# Fitting a nanobody to a Leptospira DUF86 protein

An aspartate sits on a helix of the target, a DUF86 domain-containing protein from Leptospira, holding a negative charge among leucines and an alanine. The binder, a 126-residue nanobody, covers this patch, a second helical stretch and a short loop. Every structure and every effect on binding described here comes from computer prediction, not from experiment.

Target sequence: MDNKVQYLNQIIEIIDTKVTTFKQNKSRMHTTNYTAEKQVLTRTIEDAIKLAEDIKPVPFSLISDLKALIKQL

Starting nanobody: QVQLVESGGGPVEAGGSLRLSCAASGRTLGPFAMAWFRQAPGKEREFLSVLKWLLNTTSIADSVKGRFTMSRDPAKITVYLQMNGLKPEDTAVYYCAAKDPGYSSGLTRPEDYDDWGQGTQVTVSS

Predicted starting complex, target first:
């Protein structure tokens, strides 16, 4: 149980880093690279949501923020 | 368990500025939100601001809007409270709080937060 939480924390830290870099570089990307990186980030965030849904008690506020983060990409 | 350490408090004259810092360390699911509160003698803790970590969005209490701003440094897992135009009425102990990802609830009440710092004193002289 604690391992799932620690693993989710590690994935969230990676997401935070990659989203921050993606947002900073957004204006300099070619359209093809932008679309590809957005899709990879979206999948990574969706995987984190699935992992979070398996934690008890379910962290509904985190899941809501992860979904909102996808919309910010 | 998250350890929160506030710094940057102290005496300041009215109209002056201070920047408070709160560094987070230890194990956590990752901060869902970090907030600043203050408590003047004989009063309850007052909500000042909250930052939602993943979204990097902030909300500021109306009573300090325009004077106080909140920000983060993600590399240091640190939040800041920039306080400008300080008044004697701002004299209080300022607390940092953190909320782990978990139950959906409000973000403006002290009971909404899981972890608290020890506080840093801000004293504004006239």

Numbering is sequential along each chain, not by an antibody scheme. Each step makes substitutions in the incumbent, the best nanobody so far, and compares the result with it.

At the start, the binder's CDR1 touches target N9 through L29, and target S61 and D65 through F32. In CDR2, K52 forms a salt bridge with target D65, while L54 and L55 meet the hydrophobic side chains nearby. Binder W53 and framework R72 engage target D16, and CDR3 lies along target P57, S61 and L62.

## The helix around target D65

Step 1. Engineered into the starting design, F32N is predicted to preserve binding. The phenylalanine rests against target S61 and D65, whereas the smaller, polar asparagine hydrogen-bonds to S61. That bond may offset the lost packing, but with no gain the incumbent stays.

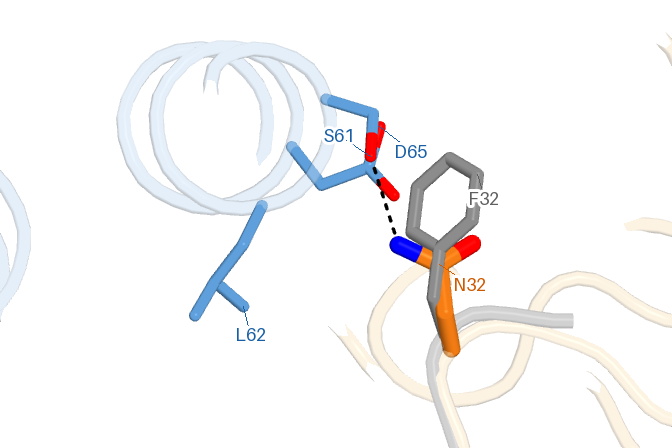
F32N beside target S61, L62 and D65, with the old side chain gray, the new one orange and target residues blue. The close-ups each come from a single predicted structure, whose polar contacts are dashed; the discussion ignores those that don't recur across predictions.

Step 2. Carrying L55N+Y103R, the binder is impaired in predicted binding. Binder L55 covers target D65, A68 and L69, and Y103 in CDR3 lies against target P57. The variant has no reliable pose. Polar replacements plausibly suit these largely nonpolar contacts poorly, though either could be responsible.

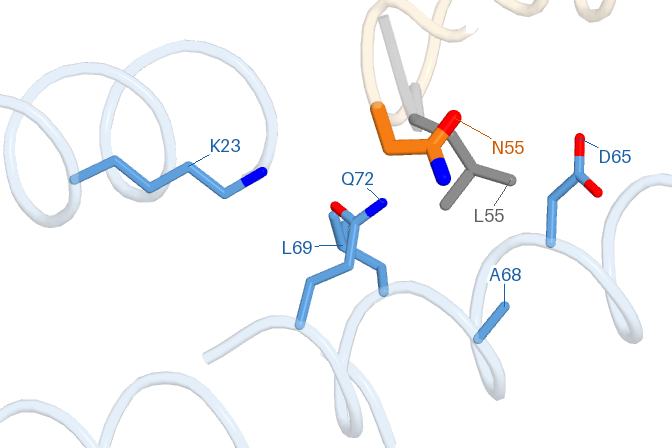
L55N, laid onto the earlier pose, near target D65, A68 and L69.

Step 3. The L55F+Y103L variant is expected to bind more weakly than the incumbent. Both new side chains are hydrophobic, yet again no convincing complex emerges. Shape may matter as well as greasiness at one or both positions. The starting design remains the incumbent.

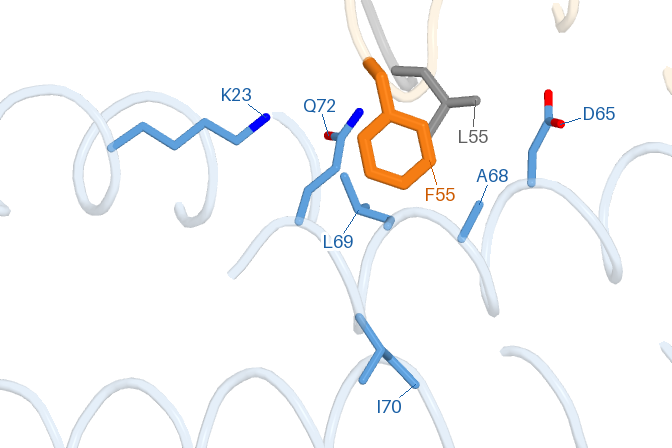
L55F, laid onto the earlier pose, near target A68, L69 and Q72.

## CDR1 and the salt bridge

Step 4. L29V+K52R greatly tightens predicted binding. The shorter valine keeps leucine's contact with target N9 and adds I12. Arginine retains the salt bridge to target D65, using a guanidinium group well suited to pairing with a carboxylate. Binder Y103 also shifts from target P57 to F60. This step cannot divide the credit, and both substitutions enter the incumbent.

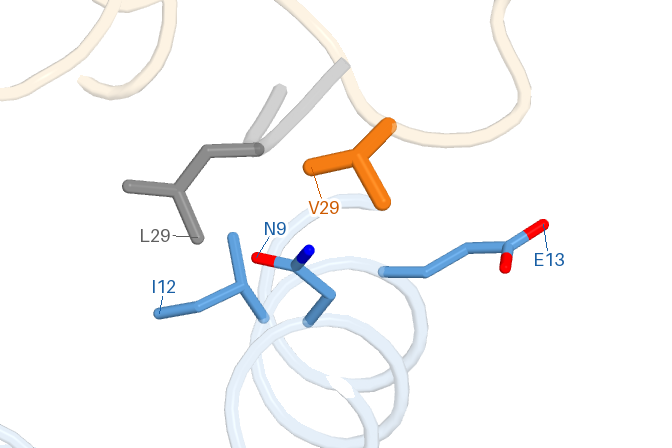
L29V near target N9, I12 and E13, with the old binder laid onto the new pose.

Step 5. With the reversion V29L, the binder is impaired in modelled binding. Leucine touches target N9 but gives up I12. Since R52 is still present, valine appears to contribute in its own right, perhaps through that hydrophobic contact. V29 stays.

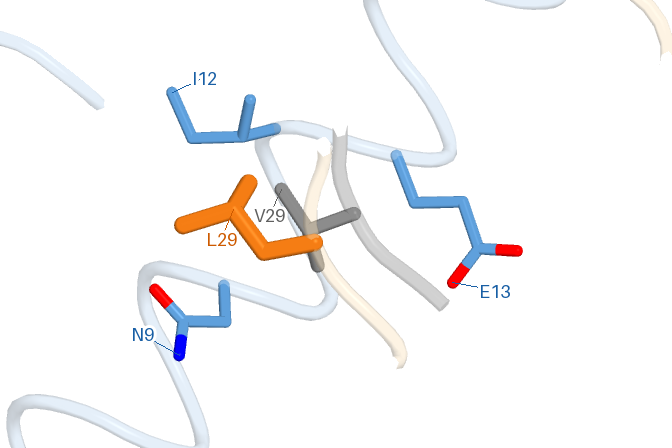
V29L beside target N9, I12 and E13.

Step 6. The F32Y variant is expected to bind far more weakly. Tyrosine hydrogen-bonds to target D65 and meets L62, but leaves S61. Elsewhere, binder L55 loses its packing and backbone hydrogen bond with target Q72, P101 trades target L62 for N9, and V29 and Y103 pick up target E13 and P57. The rearrangement seems to cost more than the new bond earns.

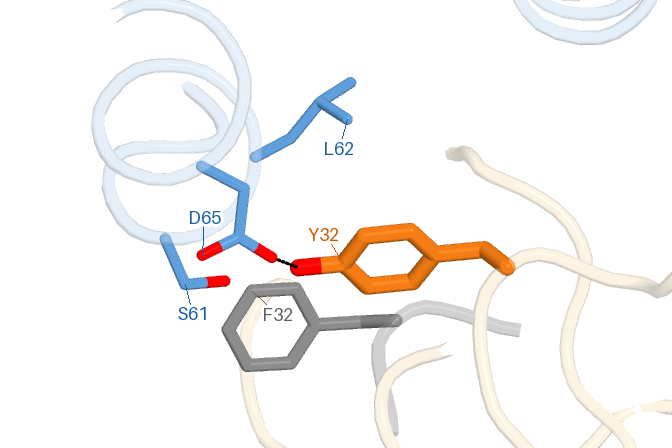
F32Y beside target S61, L62 and D65.

## CDR2 and the hydrophobic patch

Step 7. Introducing R52D+L55A sharply loosens predicted binding, and the binder finds no dependable pose. Aspartate would face target D65 with a like charge, while alanine would uncover much of the surface around target A68, L69 and Q72. Either could account for the loss.

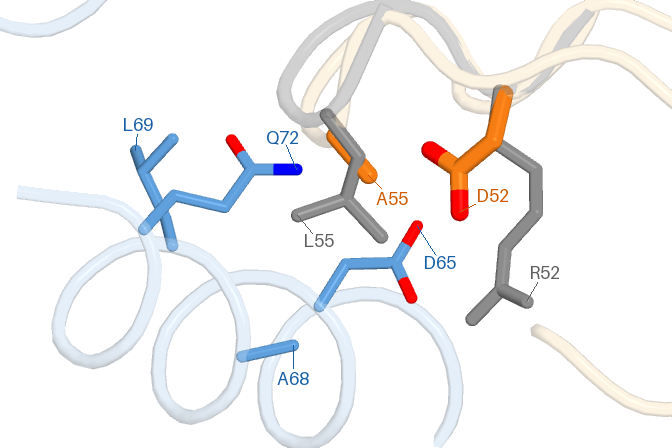
R52D+L55A, laid onto the earlier pose, near target D65, A68, L69 and Q72.

Step 8. Carrying L54F, the binder is severely impaired in computed binding. The leucine nestles among target I12, D16 and L66, spanning both helical stretches. With phenylalanine the placement becomes uncertain, suggesting that a broad, rigid ring does not fit there.

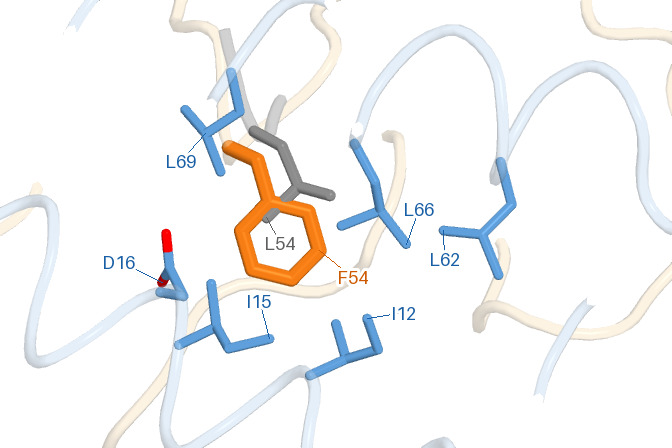
L54F among target I12, D16, L62 and L66.

## Target S61 and the adjoining loop

Step 9. The F32I variant is predicted to bind much more weakly. Isoleucine touches target L62 instead of S61 and D65. Hydrogen bonds also vanish between binder R72 and target T20, and between the backbones of binder G102 and target F60. As in step 6, the setback accompanies a departure from S61, which asparagine had maintained. F32 stays.

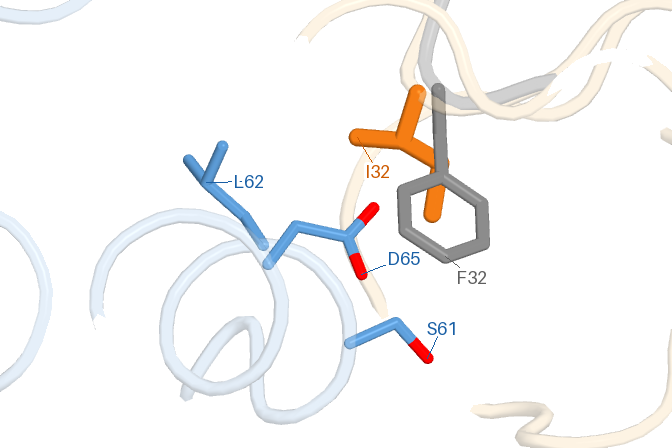
F32I beside target S61, L62 and D65.

Step 10. Together, V29R+Y103P tighten modelled binding. Arginine keeps target N9 and exchanges I12 for E13, an acidic neighbor that may favor its positive charge, although the contact is packing and not a salt bridge. Proline only grazes target V58, P59 and F60, where tyrosine leaned on F60, but it could stiffen CDR3. Neither substitution is isolated, and both are carried forward.

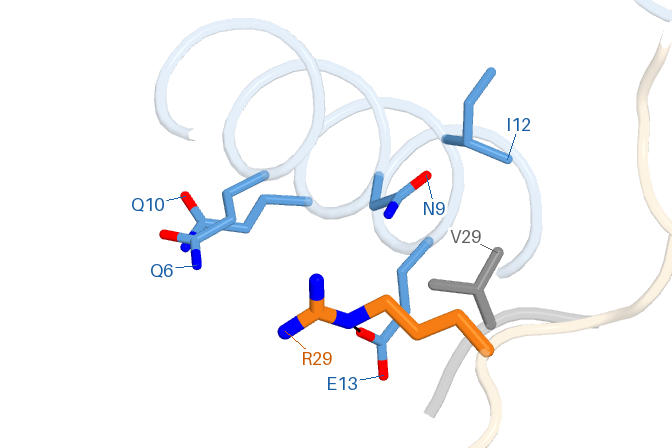
V29R beside target N9, I12 and E13.

Step 11. With R29N+G102L, the binder is impaired in predicted binding. Asparagine retains target E13 but loses N9. Leucine touches target P59, but glycine's backbone hydrogen bonds to target F60 and S61 disappear. A side chain here may prevent the close approach those bonds need, though the loss at N9 could also matter.

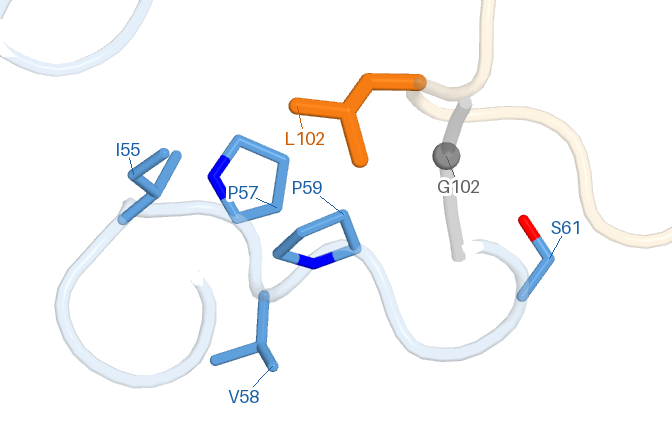
G102L beside target P57, V58, P59 and S61.

Step 12. The L55I+G102A variant is expected to bind far more weakly. Isoleucine reproduces leucine's contacts, including the backbone bond to target Q72. Alanine merely brushes target P59 and forfeits glycine's hydrogen bonds. Binder R29 also leaves target N9, and binder R72 loses its salt bridge to target D16. Suspicion falls on G102A, but it is not tested alone.

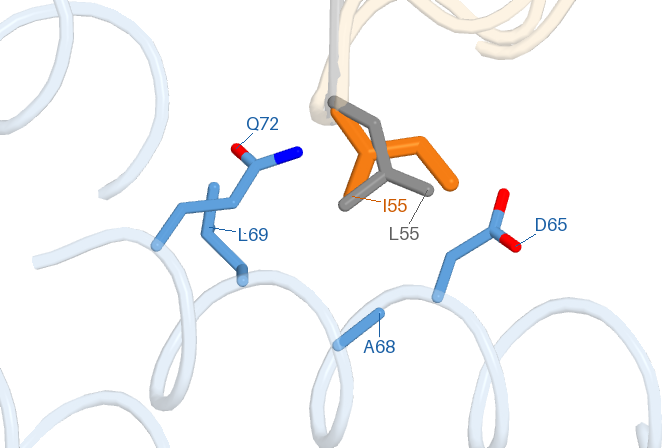
L55I beside target D65, A68, L69 and Q72.

## Across both helical stretches

Step 13. R52Y+L55S greatly loosens predicted binding and leaves no trustworthy pose. Tyrosine cannot form a salt bridge with target D65, and serine offers little to target A68 and L69. As in step 7, charge pairing and hydrophobic cover go together, so their costs cannot be separated. The step 10 design remains the incumbent.

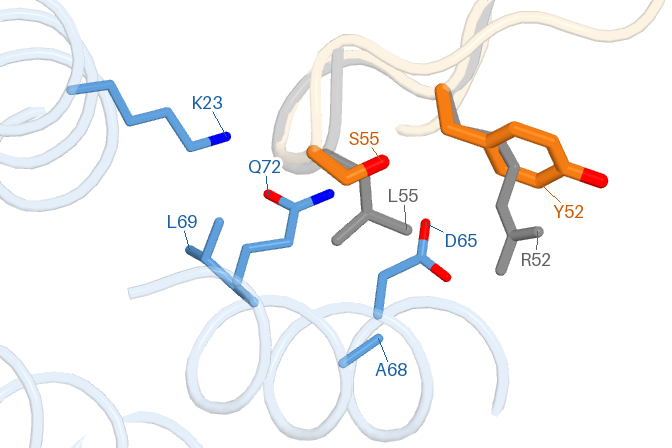
R52Y+L55S, laid onto the earlier pose, near target D65, A68, L69 and Q72.

Step 14. Carrying G30L, the binder is improved in predicted binding. This CDR1 glycine has no stable contact with the target, whereas leucine settles against target I12, E13 and D16. Binder R29 gives up target E13, but covering I12 and the carbon portions of the acidic side chains apparently outweighs that. L30 joins the incumbent.

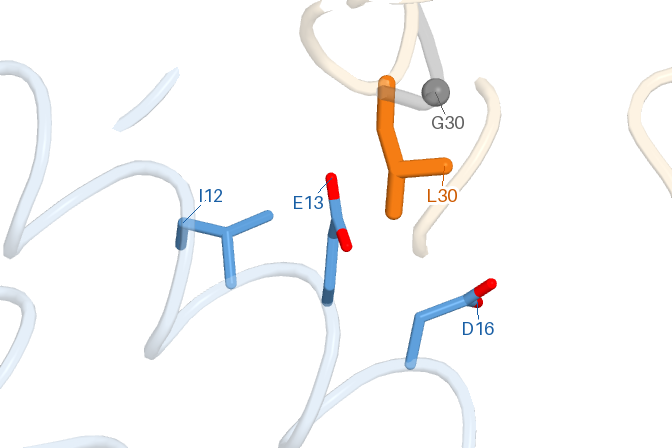
G30L beside target I12, E13 and D16.

Step 15. The L54Y variant is expected to bind much more weakly. Leucine's fit against target I12, D16 and L66 gives way to an uncertain pose. Phenylalanine fares similarly without a hydroxyl, so ring bulk is the likelier problem.

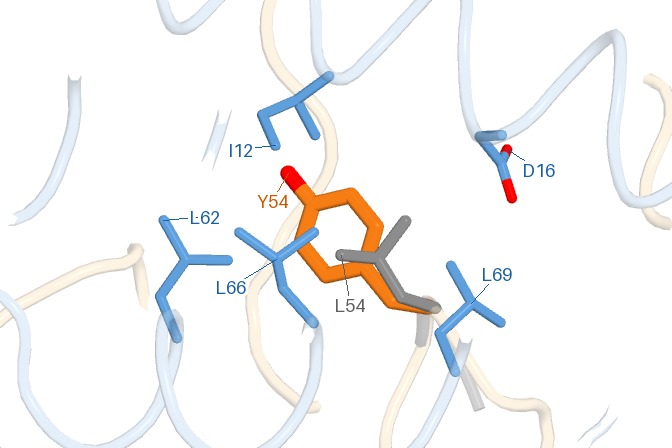
L54Y, laid onto the earlier pose, among target I12, D16 and L66.

## The acidic residues and their neighbors

Step 16. Engineered into the incumbent, R52Q loosens computed binding. Glutamine still reaches target D65, but a neutral hydrogen bond replaces the salt bridge. This single substitution suggests that the positive charge itself is valuable, and R52 stays.

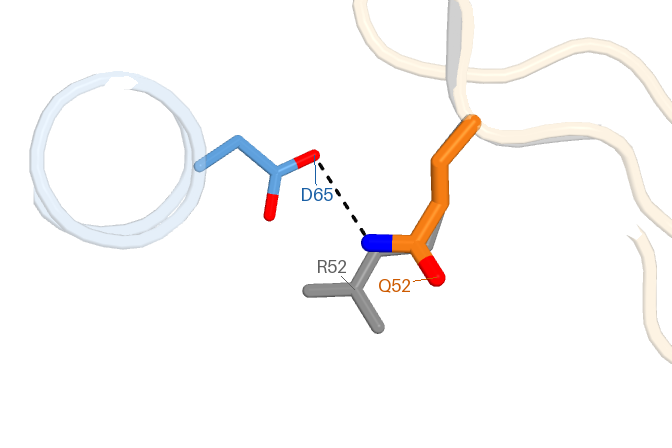
R52Q facing target D65.

Step 17. With W53K, the binder is impaired in modelled binding. Tryptophan's hydrogen bond to target D16 is replaced by a salt bridge from lysine to target E13. Binder R29 also pairs with E13 and leaves target N9, while L30 loses target I12 and E13. The new charge pairs apparently do not repay the lost bond and packing, so W53 stays.

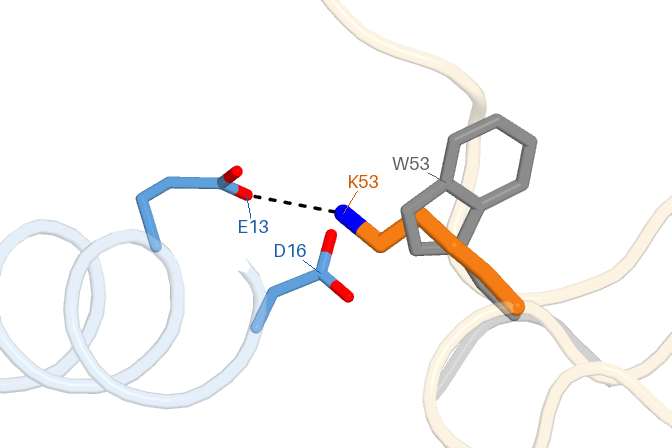
W53K near target E13 and D16.

Step 18. The R29L variant is predicted to bind far more weakly. Leucine touches target N9 just as arginine does, and binder R72 even gains a hydrogen bond to target T20. The contacts do not explain the drop, although losing a positive charge near an acidic surface might contribute. R29 stays.

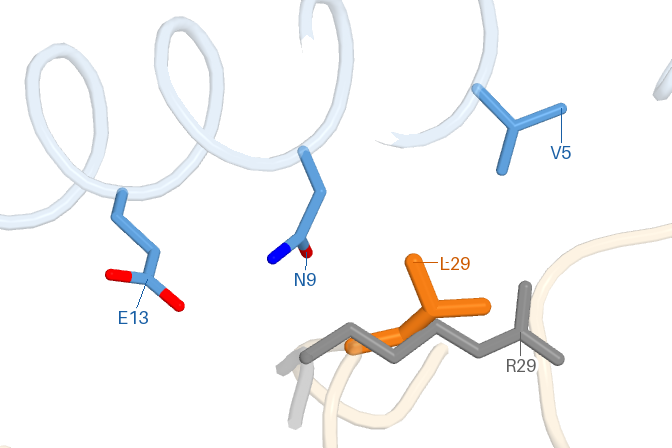
R29L near target V5, N9 and E13.

Step 19. Introduced into this incumbent, F32Y preserves predicted binding. Tyrosine gives up target L62 but keeps S61 and D65. In step 6 the same substitution loses S61 and disturbs other loops, so its effect seems to depend on the surrounding sequence. With no gain, F32 stays.

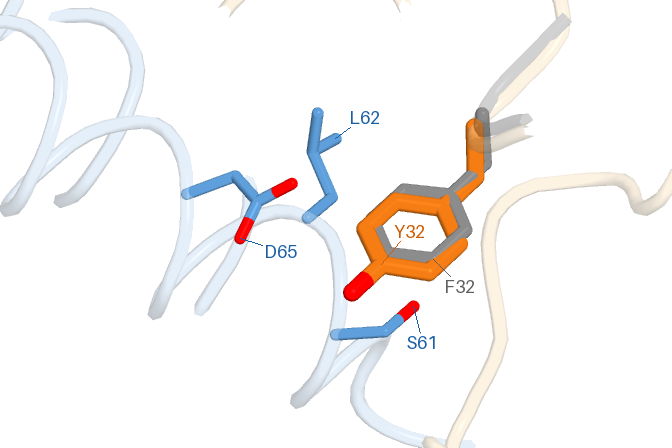
F32Y beside target S61, L62 and D65.

## What the target asks of a binder

The best design is that of step 14, which differs from the start by L29R+G30L+K52R+Y103P. It is predicted to bind far better than the starting nanobody, with a confidently modelled interface.

Final nanobody: QVQLVESGGGPVEAGGSLRLSCAASGRTRLPFAMAWFRQAPGKEREFLSVLRWLLNTTSIADSVKGRFTMSRDPAKITVYLQMNGLKPEDTAVYYCAAKDPGPSSGLTRPEDYDDWGQGTQVTVSS

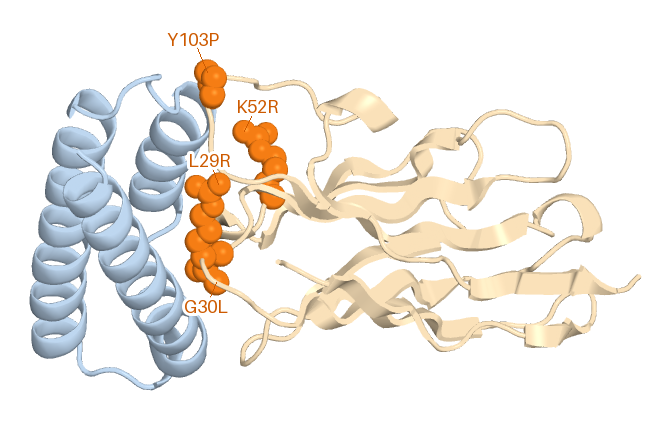
The whole final complex, with the target pale blue, the binder pale orange and side chains that differ from the start as orange spheres.

The predictions favor a positive charge facing target D65, supplied by binder R52, and polar partners for target D16, supplied by W53 and framework R72. Around these they favor leucines: binder L30 over target I12, E13 and D16, L54 against target I12 and L66, and L55 over target A68, L69 and Q72. The case for L55 is less direct, because it is never replaced alone.

Near target N9, arginine and valine each outperform leucine at binder position 29, in different backgrounds. Position 32 tolerates different chemistries in the variants that stay in touch with target S61. In CDR3, glycine at position 102 appears to let the backbone bond to target S61, flanked by binder P101 against target L62 and P103, which in the final model rests against target P57.

The predictions discourage aromatic rings at binder position 54, loss of the positive charge at 52, leucine at 29, isoleucine at 32 and probably a side chain at 102. They also caution against adding hydrogen bonds or salt bridges that displace existing packing.